The surface that this nanobody covered on MraZ, a transcriptional regulator from Acetobacteraceae, combined a loop bearing an exposed phenylalanine with neighboring helices rich in alanine and acidic residues. All structures and effects on binding described here were computed, and none was measured.

Target sequence: MTQFLGTHKGKLDKKGRISVPAQFRAVLEALGTADIVLFPSFRHPCIEAWPAPAFAALSAGHTRLDVFSDASDNLAAALFATAHPARPDGEGRLVLPEDLVAEAGLSEAVSFIGANQCFQIWDTERALAHIRDARARARDFRLTLPSPGRSDGEAR

Starting nanobody: QVQLQESGGGLVQAGGSLRLSCTASGRTDEIAVMGWFRQAPGKDREFVAAINWDTGYTDNAGSVKGRFTISRDNAKNTVYLQMNSLKPEDTAVYYCAASTLYLLGIEEAYPYWGQGTQVTVSS

Computed backbone of the complex, before any changes:
Amino acid sequence: MTQFLGTHKGKLDKKGRISVPAQFRAVLEALGTADIVLFPSFRHPCIEAWPAPAFAALSAGHTRLDVFSDASDNLAAALFATAHPARPDGEGRLVLPEDLVAEAGLSEAVSFIGANQCFQIWDTERALAHIRDARARARDFRLTLPSPGRSDGEAR
Amino acid sequence: QVQLQESGGGLVQAGGSLRLSCTASGRTDEIAVMGWFRQAPGKDREFVAAINWDTGYTDNAGSVKGRFTISRDNAKNTVYLQMNSLKPEDTAVYYCAASTLYLLGIEEAYPYWGQGTQVTVSS
Repeated sequence: MTQFLGTHKGKLDKKGRISVPAQFRAVLEALGTADIVLFPSFRHPCIEAWPAPAFAALSAGHTRLDVFSDASDNLAAALFATAHPARPDGEGRLVLPEDLVAEAGLSEAVSFIGANQCFQIWDTERALAHIRDARARARDFRLTLPSPGRSDGEAR
Repeated sequence: QVQLQESGGGLVQAGGSLRLSCTASGRTDEIAVMGWFRQAPGKDREFVAAINWDTGYTDNAGSVKGRFTISRDNAKNTVYLQMNSLKPEDTAVYYCAASTLYLLGIEEAYPYWGQGTQVTVSS
């Protein structure tokens, strides 16, 4: 398995460490790397955790786009300035920088959300609310199927 | 679109205090960060303070650390800047700004700006 999938609960200990879920450690092993890059998410109140090769590909894409504007240069610099290389120890634990923990609002209860090429570390309460909101929006969509002699279902 | 309205500026003596307010309206559900920047005459605009709308995490410029405190009231879509121990060097137009990205001290990440409010600190 080379994709990060599913939601896994965990804990942040008093030393600022989390245990990377076994399923996600297996993904890192299948990718041939233990090296992770941590940075604060630009789009969500969470920590992004990217395998180092995936982060290199992400940053290389930003560099190509950044040649066209000064604003893009500053945003790319912000990414590199906030990025922290990390590696799980022999027991699968990862030390989270204190500033990242504070910025993401993490407490003792954390959740790991798989996001395909990377995973995210969230406060569990916010993760659950995020998932509930996404599911609620998905349930509000309606499908209209064309068929002879049949009316559409009512929009809800 | 987010509209920002500042208030609370004015003239104050050195050592005094002021509180600035900024209220957001429009598409406020997408706000990730609100912050304050300032521009003194003849100088570049500079970062003052910002707050993560969801977590309450704050970042302050070194020049105002310990003197200025940013806070928020999410129910009122309002951010506050409490400015204590004011110095003549704090004289500037103060701008409220909002972003949809969680990038607190990066001016380029802020697409929404207020019109600014003047703060003048006399010696």

Residues are numbered sequentially along each chain, without an antibody numbering scheme. At the outset, the nanobody's CDR2 lay against target Pro45 and Ala102 to Gly105, while CDR3 reached the Phe42 to Pro45 loop and the helix carrying Asn74 and Ala78. Each mutant was made from, and compared with, the incumbent, the best design up to that point.

## Mutant 1: position 103

The first change was Leu103 to Tyr, in CDR3, where the leucine rested on target Phe42. It was predicted to diminish binding. No reliable pose emerged, though a rigid ring may have been hard to accommodate beside the phenylalanine.

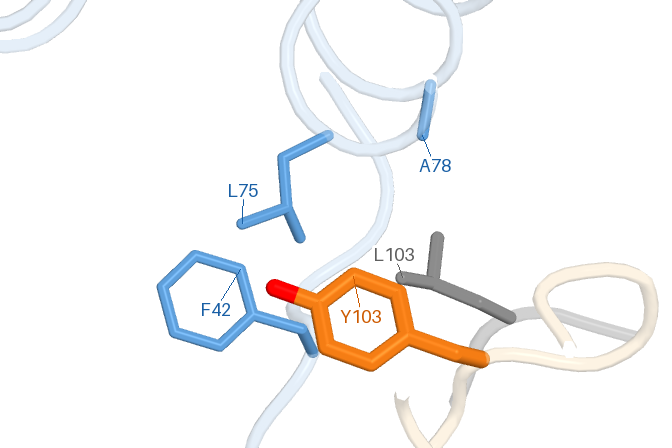
Leu103 to Tyr near target Phe42, Leu75 and Ala78, with the old side chain gray, the new one orange and target residues blue. These views use one predicted model apiece and draw its polar contacts as dashes; the text counts only contacts that most of the models share.

## Mutant 2: position 57

In CDR2, Tyr57, which lay against target Ala102 and Glu103, became Gln. This mutant was predicted to bind more weakly, and its placement was uncertain. Glutamine presumably lacked the broad face with which the ring covered the helix.

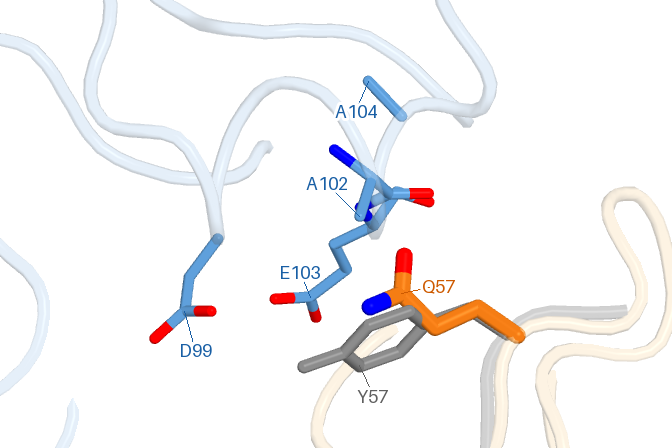
Tyr57 to Gln, with target Asp99, Ala102, Glu103 and Ala104.

## Mutant 3: position 104

Leu104 to Tyr replaced a CDR3 residue that only grazed target Glu103. The change was predicted to boost binding greatly, and the mutant became the incumbent. Tyr104 packed against Glu103 and hydrogen-bonded to it, probably because tyrosine combines reach with a donor group that leucine lacks. Nearby, binder Ile106 took over from Glu108 in packing on target Asn74.

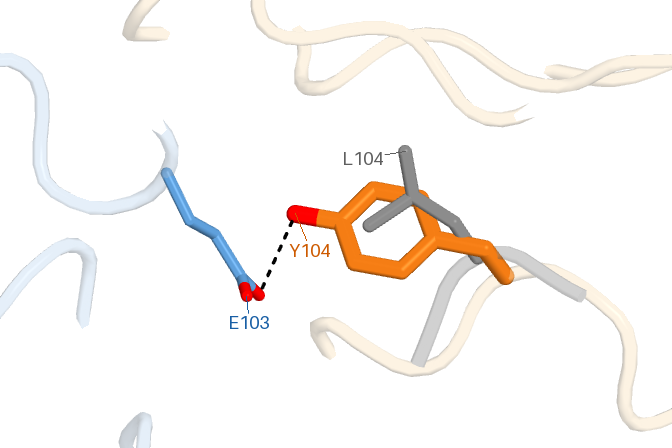
Leu104 to Tyr beside target Glu103.

## Mutant 4: position 102

Tyr102 of CDR3 lay along target Phe42, Arg43, His44 and Pro45, with a backbone-to-backbone hydrogen bond to Phe42. Changing it to Trp was predicted to be severely damaging. The complex could not be modelled with confidence; the larger ring may have disturbed the close fit that backbone pairing requires.

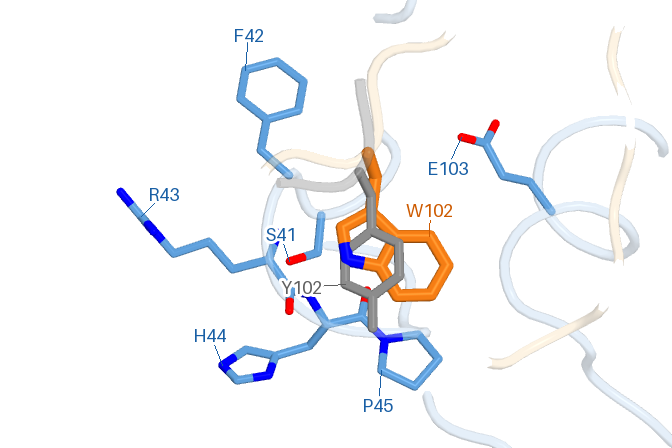
Tyr102 to Trp against the target loop from Ser41 to Pro45.

## Mutant 5: position 57

Tyr57 to Ala removed the ring that covered target Ala102 and Glu103. Binding was predicted to diminish sharply, and no dependable pose was found. A methyl group probably left that patch bare.

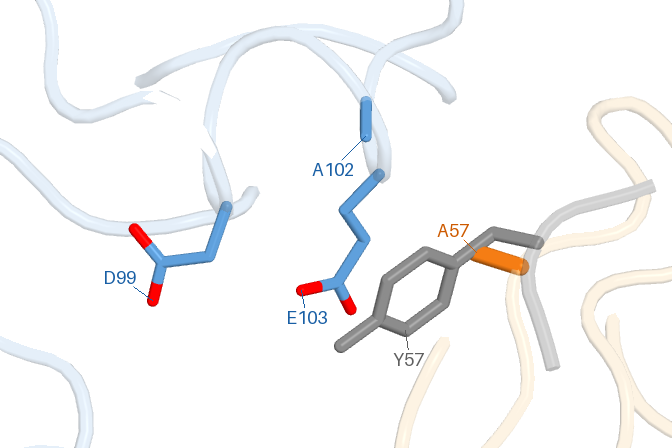
Tyr57 to Ala, with target Asp99, Ala102 and Glu103.

## Mutant 6: position 108

Glu108, a CDR3 residue hydrogen-bonded to target Asn74, was changed to His. This was predicted to be tolerated, with no clear gain, so the incumbent stayed. Histidine gave up the bond and packed on target Asp70 instead, apparently an even exchange.

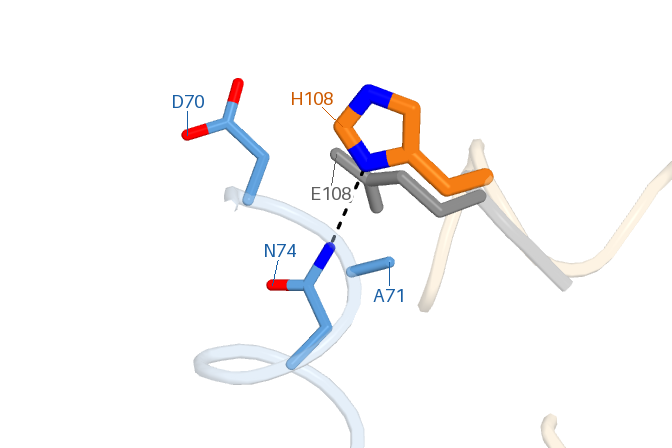
Glu108 to His near target Asp70, Ala71 and Asn74.

## Mutant 7: position 57

Tyr57 to Met put a flexible, nonpolar chain in place of the ring on target Ala102 and Glu103. The mutant was predicted to bind far more weakly and had no convincing pose. Together with Gln and Ala, this suggested that the site favored tyrosine's flat shape, and that hydrophobicity alone was insufficient.

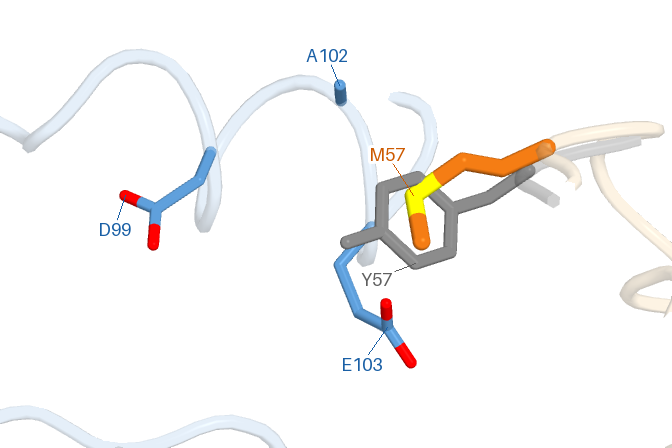
Tyr57 to Met, with target Asp99, Ala102 and Glu103.

## Mutant 8: position 103

Leu103, still resting on target Phe42, was changed to Arg. This was predicted to be advantageous and was carried forward. Arginine kept the Phe42 contact, packed on target Pro40 and hydrogen-bonded to the backbone of Pro40 and Ser41. Binder Leu101 gained packing on target Phe42 and Arg43, while binder Asp54 lost a backbone hydrogen bond to target Arg126. Unlike tyrosine, arginine could plausibly bend past the phenylalanine and present its donors to backbone carbonyls.

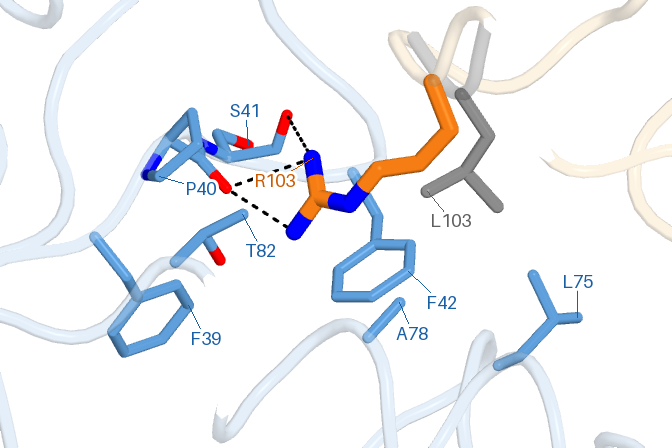
Leu103 to Arg among target Phe39 to Phe42, Leu75, Ala78 and Thr82.

## Mutant 9: positions 54, 108 and 109

Three changes came together: Asp54 to Ile in CDR2, and Glu108 to Asp and Ala109 to Leu in CDR3. Asp54 had packed on target Pro45, Glu108 had packed on and hydrogen-bonded to Asn74, and Ala109 had just brushed Leu75. The mutant was predicted to bind more tightly and became the incumbent.

Ile54 touched both Pro45 and Arg126 of the target. Asp108 kept the Asn74 contacts, despite sitting near the like charge of target Asp70, and Leu109 lightly touched Ala78. Binder Arg103 added packing on target Ala78 and a hydrogen bond to its backbone, Ile106 gained target Ala77, and Leu101 lost Arg43. CDR3 may have settled better against the helix, but no single change could be credited.

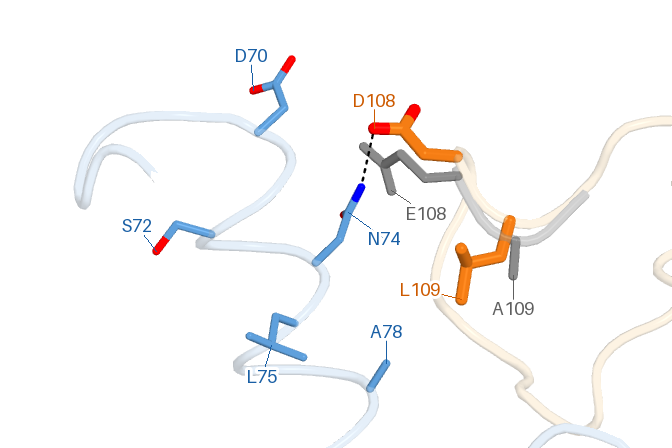
Glu108 to Asp and Ala109 to Leu, with target Asp70, Ser72, Asn74, Leu75 and Ala78.

## Mutant 10: positions 54, 102 and 104

This mutant combined Ile54 to Leu, Tyr102 to Ile and Tyr104 to Asn. The old residues touched, respectively, target Pro45 and Arg126, the Phe42 loop, and Glu103. The combination was predicted to be highly damaging and gave no trustworthy pose. Losing both rings was a plausible cause, although the effects could not be separated.

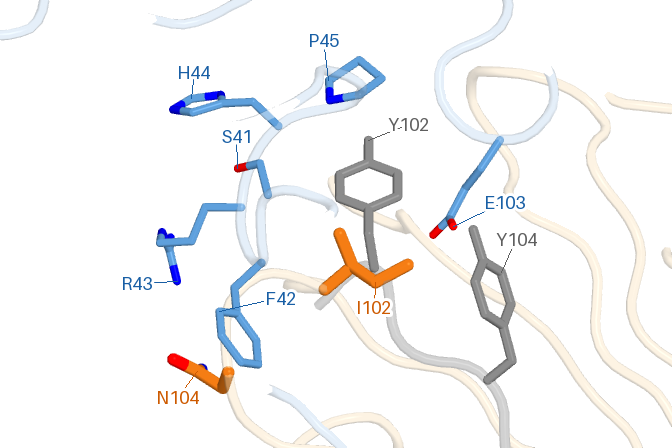
Tyr102 to Ile and Tyr104 to Asn, with target Ser41 to Pro45 and Glu103.

## Mutant 11: positions 55, 102 and 108

Thr55 to Glu, in CDR2, was joined by Tyr102 to Met and Asp108 to Leu. Thr55 had hydrogen-bonded to the backbone of target Glu103 and packed on Ala104 and Gly105; Tyr102 had lined the Phe42 loop, and Asp108 had bonded to Asn74. Binding was predicted to diminish greatly, with the pose unresolved. A new acid near target Glu103, the missing ring or the lost polar group could each have contributed.

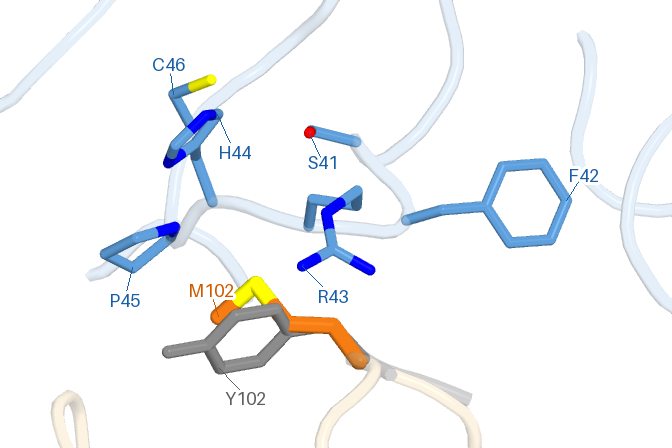
Tyr102 to Met, with target Ser41 to Cys46.

## Mutant 12: position 102

Tyr102 to Trp was tried in the current incumbent, where the tyrosine still lay along target Phe42 to Pro45. The mutant was predicted to bind much more weakly, again without a credible pose. The intervening changes had apparently made no room for tryptophan.

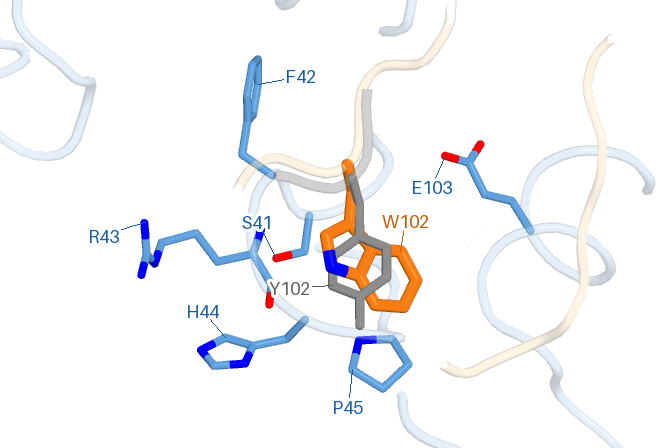
Tyr102 to Trp, with target Ser41 to Pro45 and Glu103.

## Mutant 13: position 106

Ile106 of CDR3, packed against target Ala77 and Ala78, became Thr. The change was predicted to diminish binding. Threonine left the alanines and only skimmed target Asn74, probably being too short and polar for this patch of methyl groups.

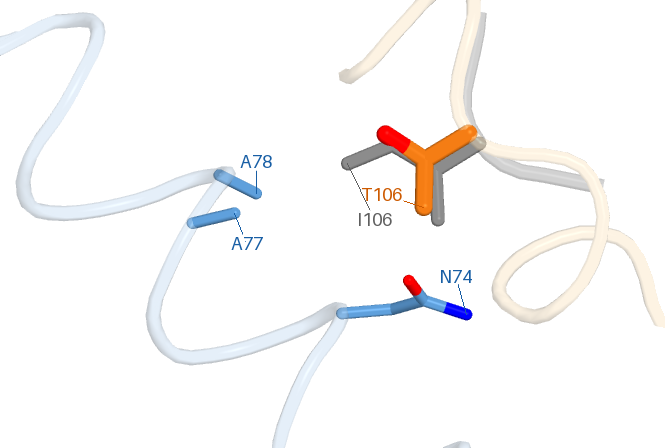
Ile106 to Thr near target Asn74, Ala77 and Ala78.

## Mutant 14: position 109

Leu109 to Arg altered a residue in only marginal contact with target Ala78. It was predicted to be very damaging. Arginine made no lasting target contact, binder Leu101 lost target Phe42, and binder Arg103 lost its packing and hydrogen bond with target Pro40. These indirect losses suggested that a long, charged side chain here unsettled CDR3.

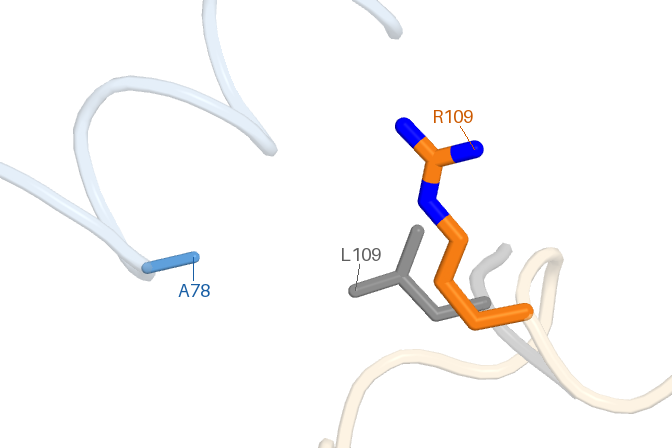
Leu109 to Arg near target Ala78.

## Mutant 15: position 104

Tyr104, which packed on and hydrogen-bonded to target Glu103, was changed to Ser. Far weaker binding was predicted. Serine had no stable hold on the target, and new contacts from binder Leu101 to target Arg43 and binder Arg103 to target Thr82 did not compensate. A hydroxyl seemed useful only on a side chain long enough to deliver it.

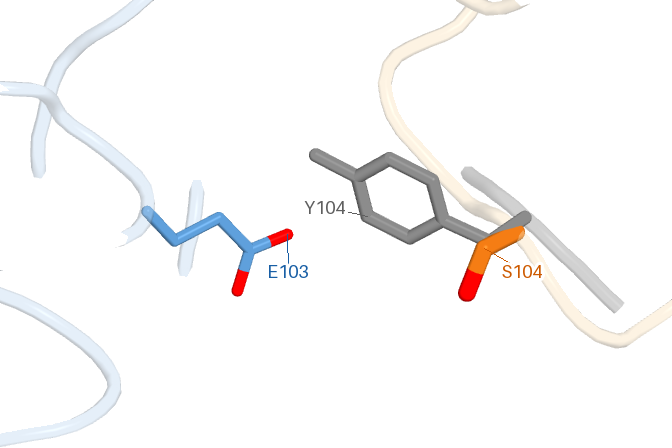
Tyr104 to Ser beside target Glu103.

## Mutant 16: position 106

Ile106 to Phe enlarged the side chain resting on target Ala77 and Ala78. The mutant was predicted to bind more weakly. Phenylalanine still covered both alanines, while binder Leu101 gained target Arg43 and binder Arg103 hydrogen-bonded to target Thr82. The contacts did not explain the decline.

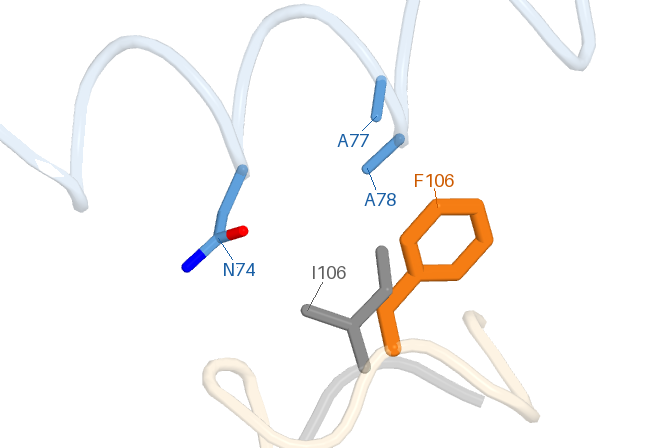
Ile106 to Phe near target Asn74, Ala77 and Ala78.

## What the target favored

The best design overall was mutant 9, carrying Ile54, Arg103, Tyr104, Asp108 and Leu109. It had a confidently modelled interface and was predicted to bind far more tightly than the starting nanobody.

Final nanobody: QVQLQESGGGLVQAGGSLRLSCTASGRTDEIAVMGWFRQAPGKDREFVAAINWITGYTDNAGSVKGRFTISRDNAKNTVYLQMNSLKPEDTAVYYCAASTLYRYGIEDLYPYWGQGTQVTVSS

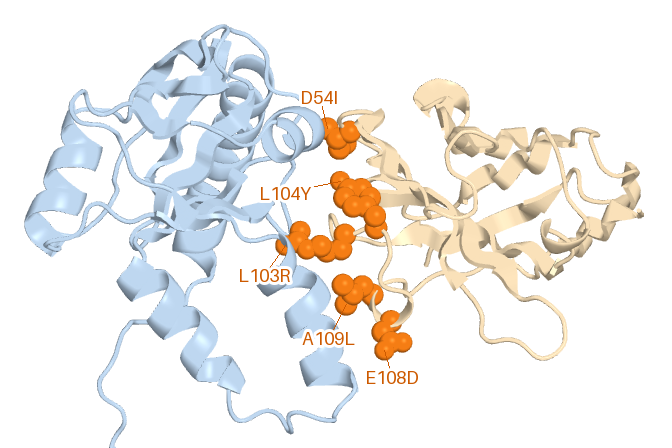
The final complex, with the target pale blue, the binder pale orange and side chains that differ from the start as orange spheres.

The predictions favored three binder tyrosines: Tyr57 on target Ala102 and Glu103, Tyr102 along the Phe42 loop, and Tyr104 reaching Glu103. They also favored a long, flexible donor, Arg103, against the target backbone at Pro40, Ser41 and Ala78, and a medium-sized aliphatic residue, Ile106, on target Ala77 and Ala78. Binder Ile54, Thr55 and Leu101 added contacts whose individual worth was not isolated, and position 108 accepted histidine in place of glutamate.

The predictions argued against nonaromatic replacements at binder position 57, tryptophan at 102, tyrosine at 103, a short side chain at 104, a small polar or bulky aromatic residue at 106, and arginine at 109.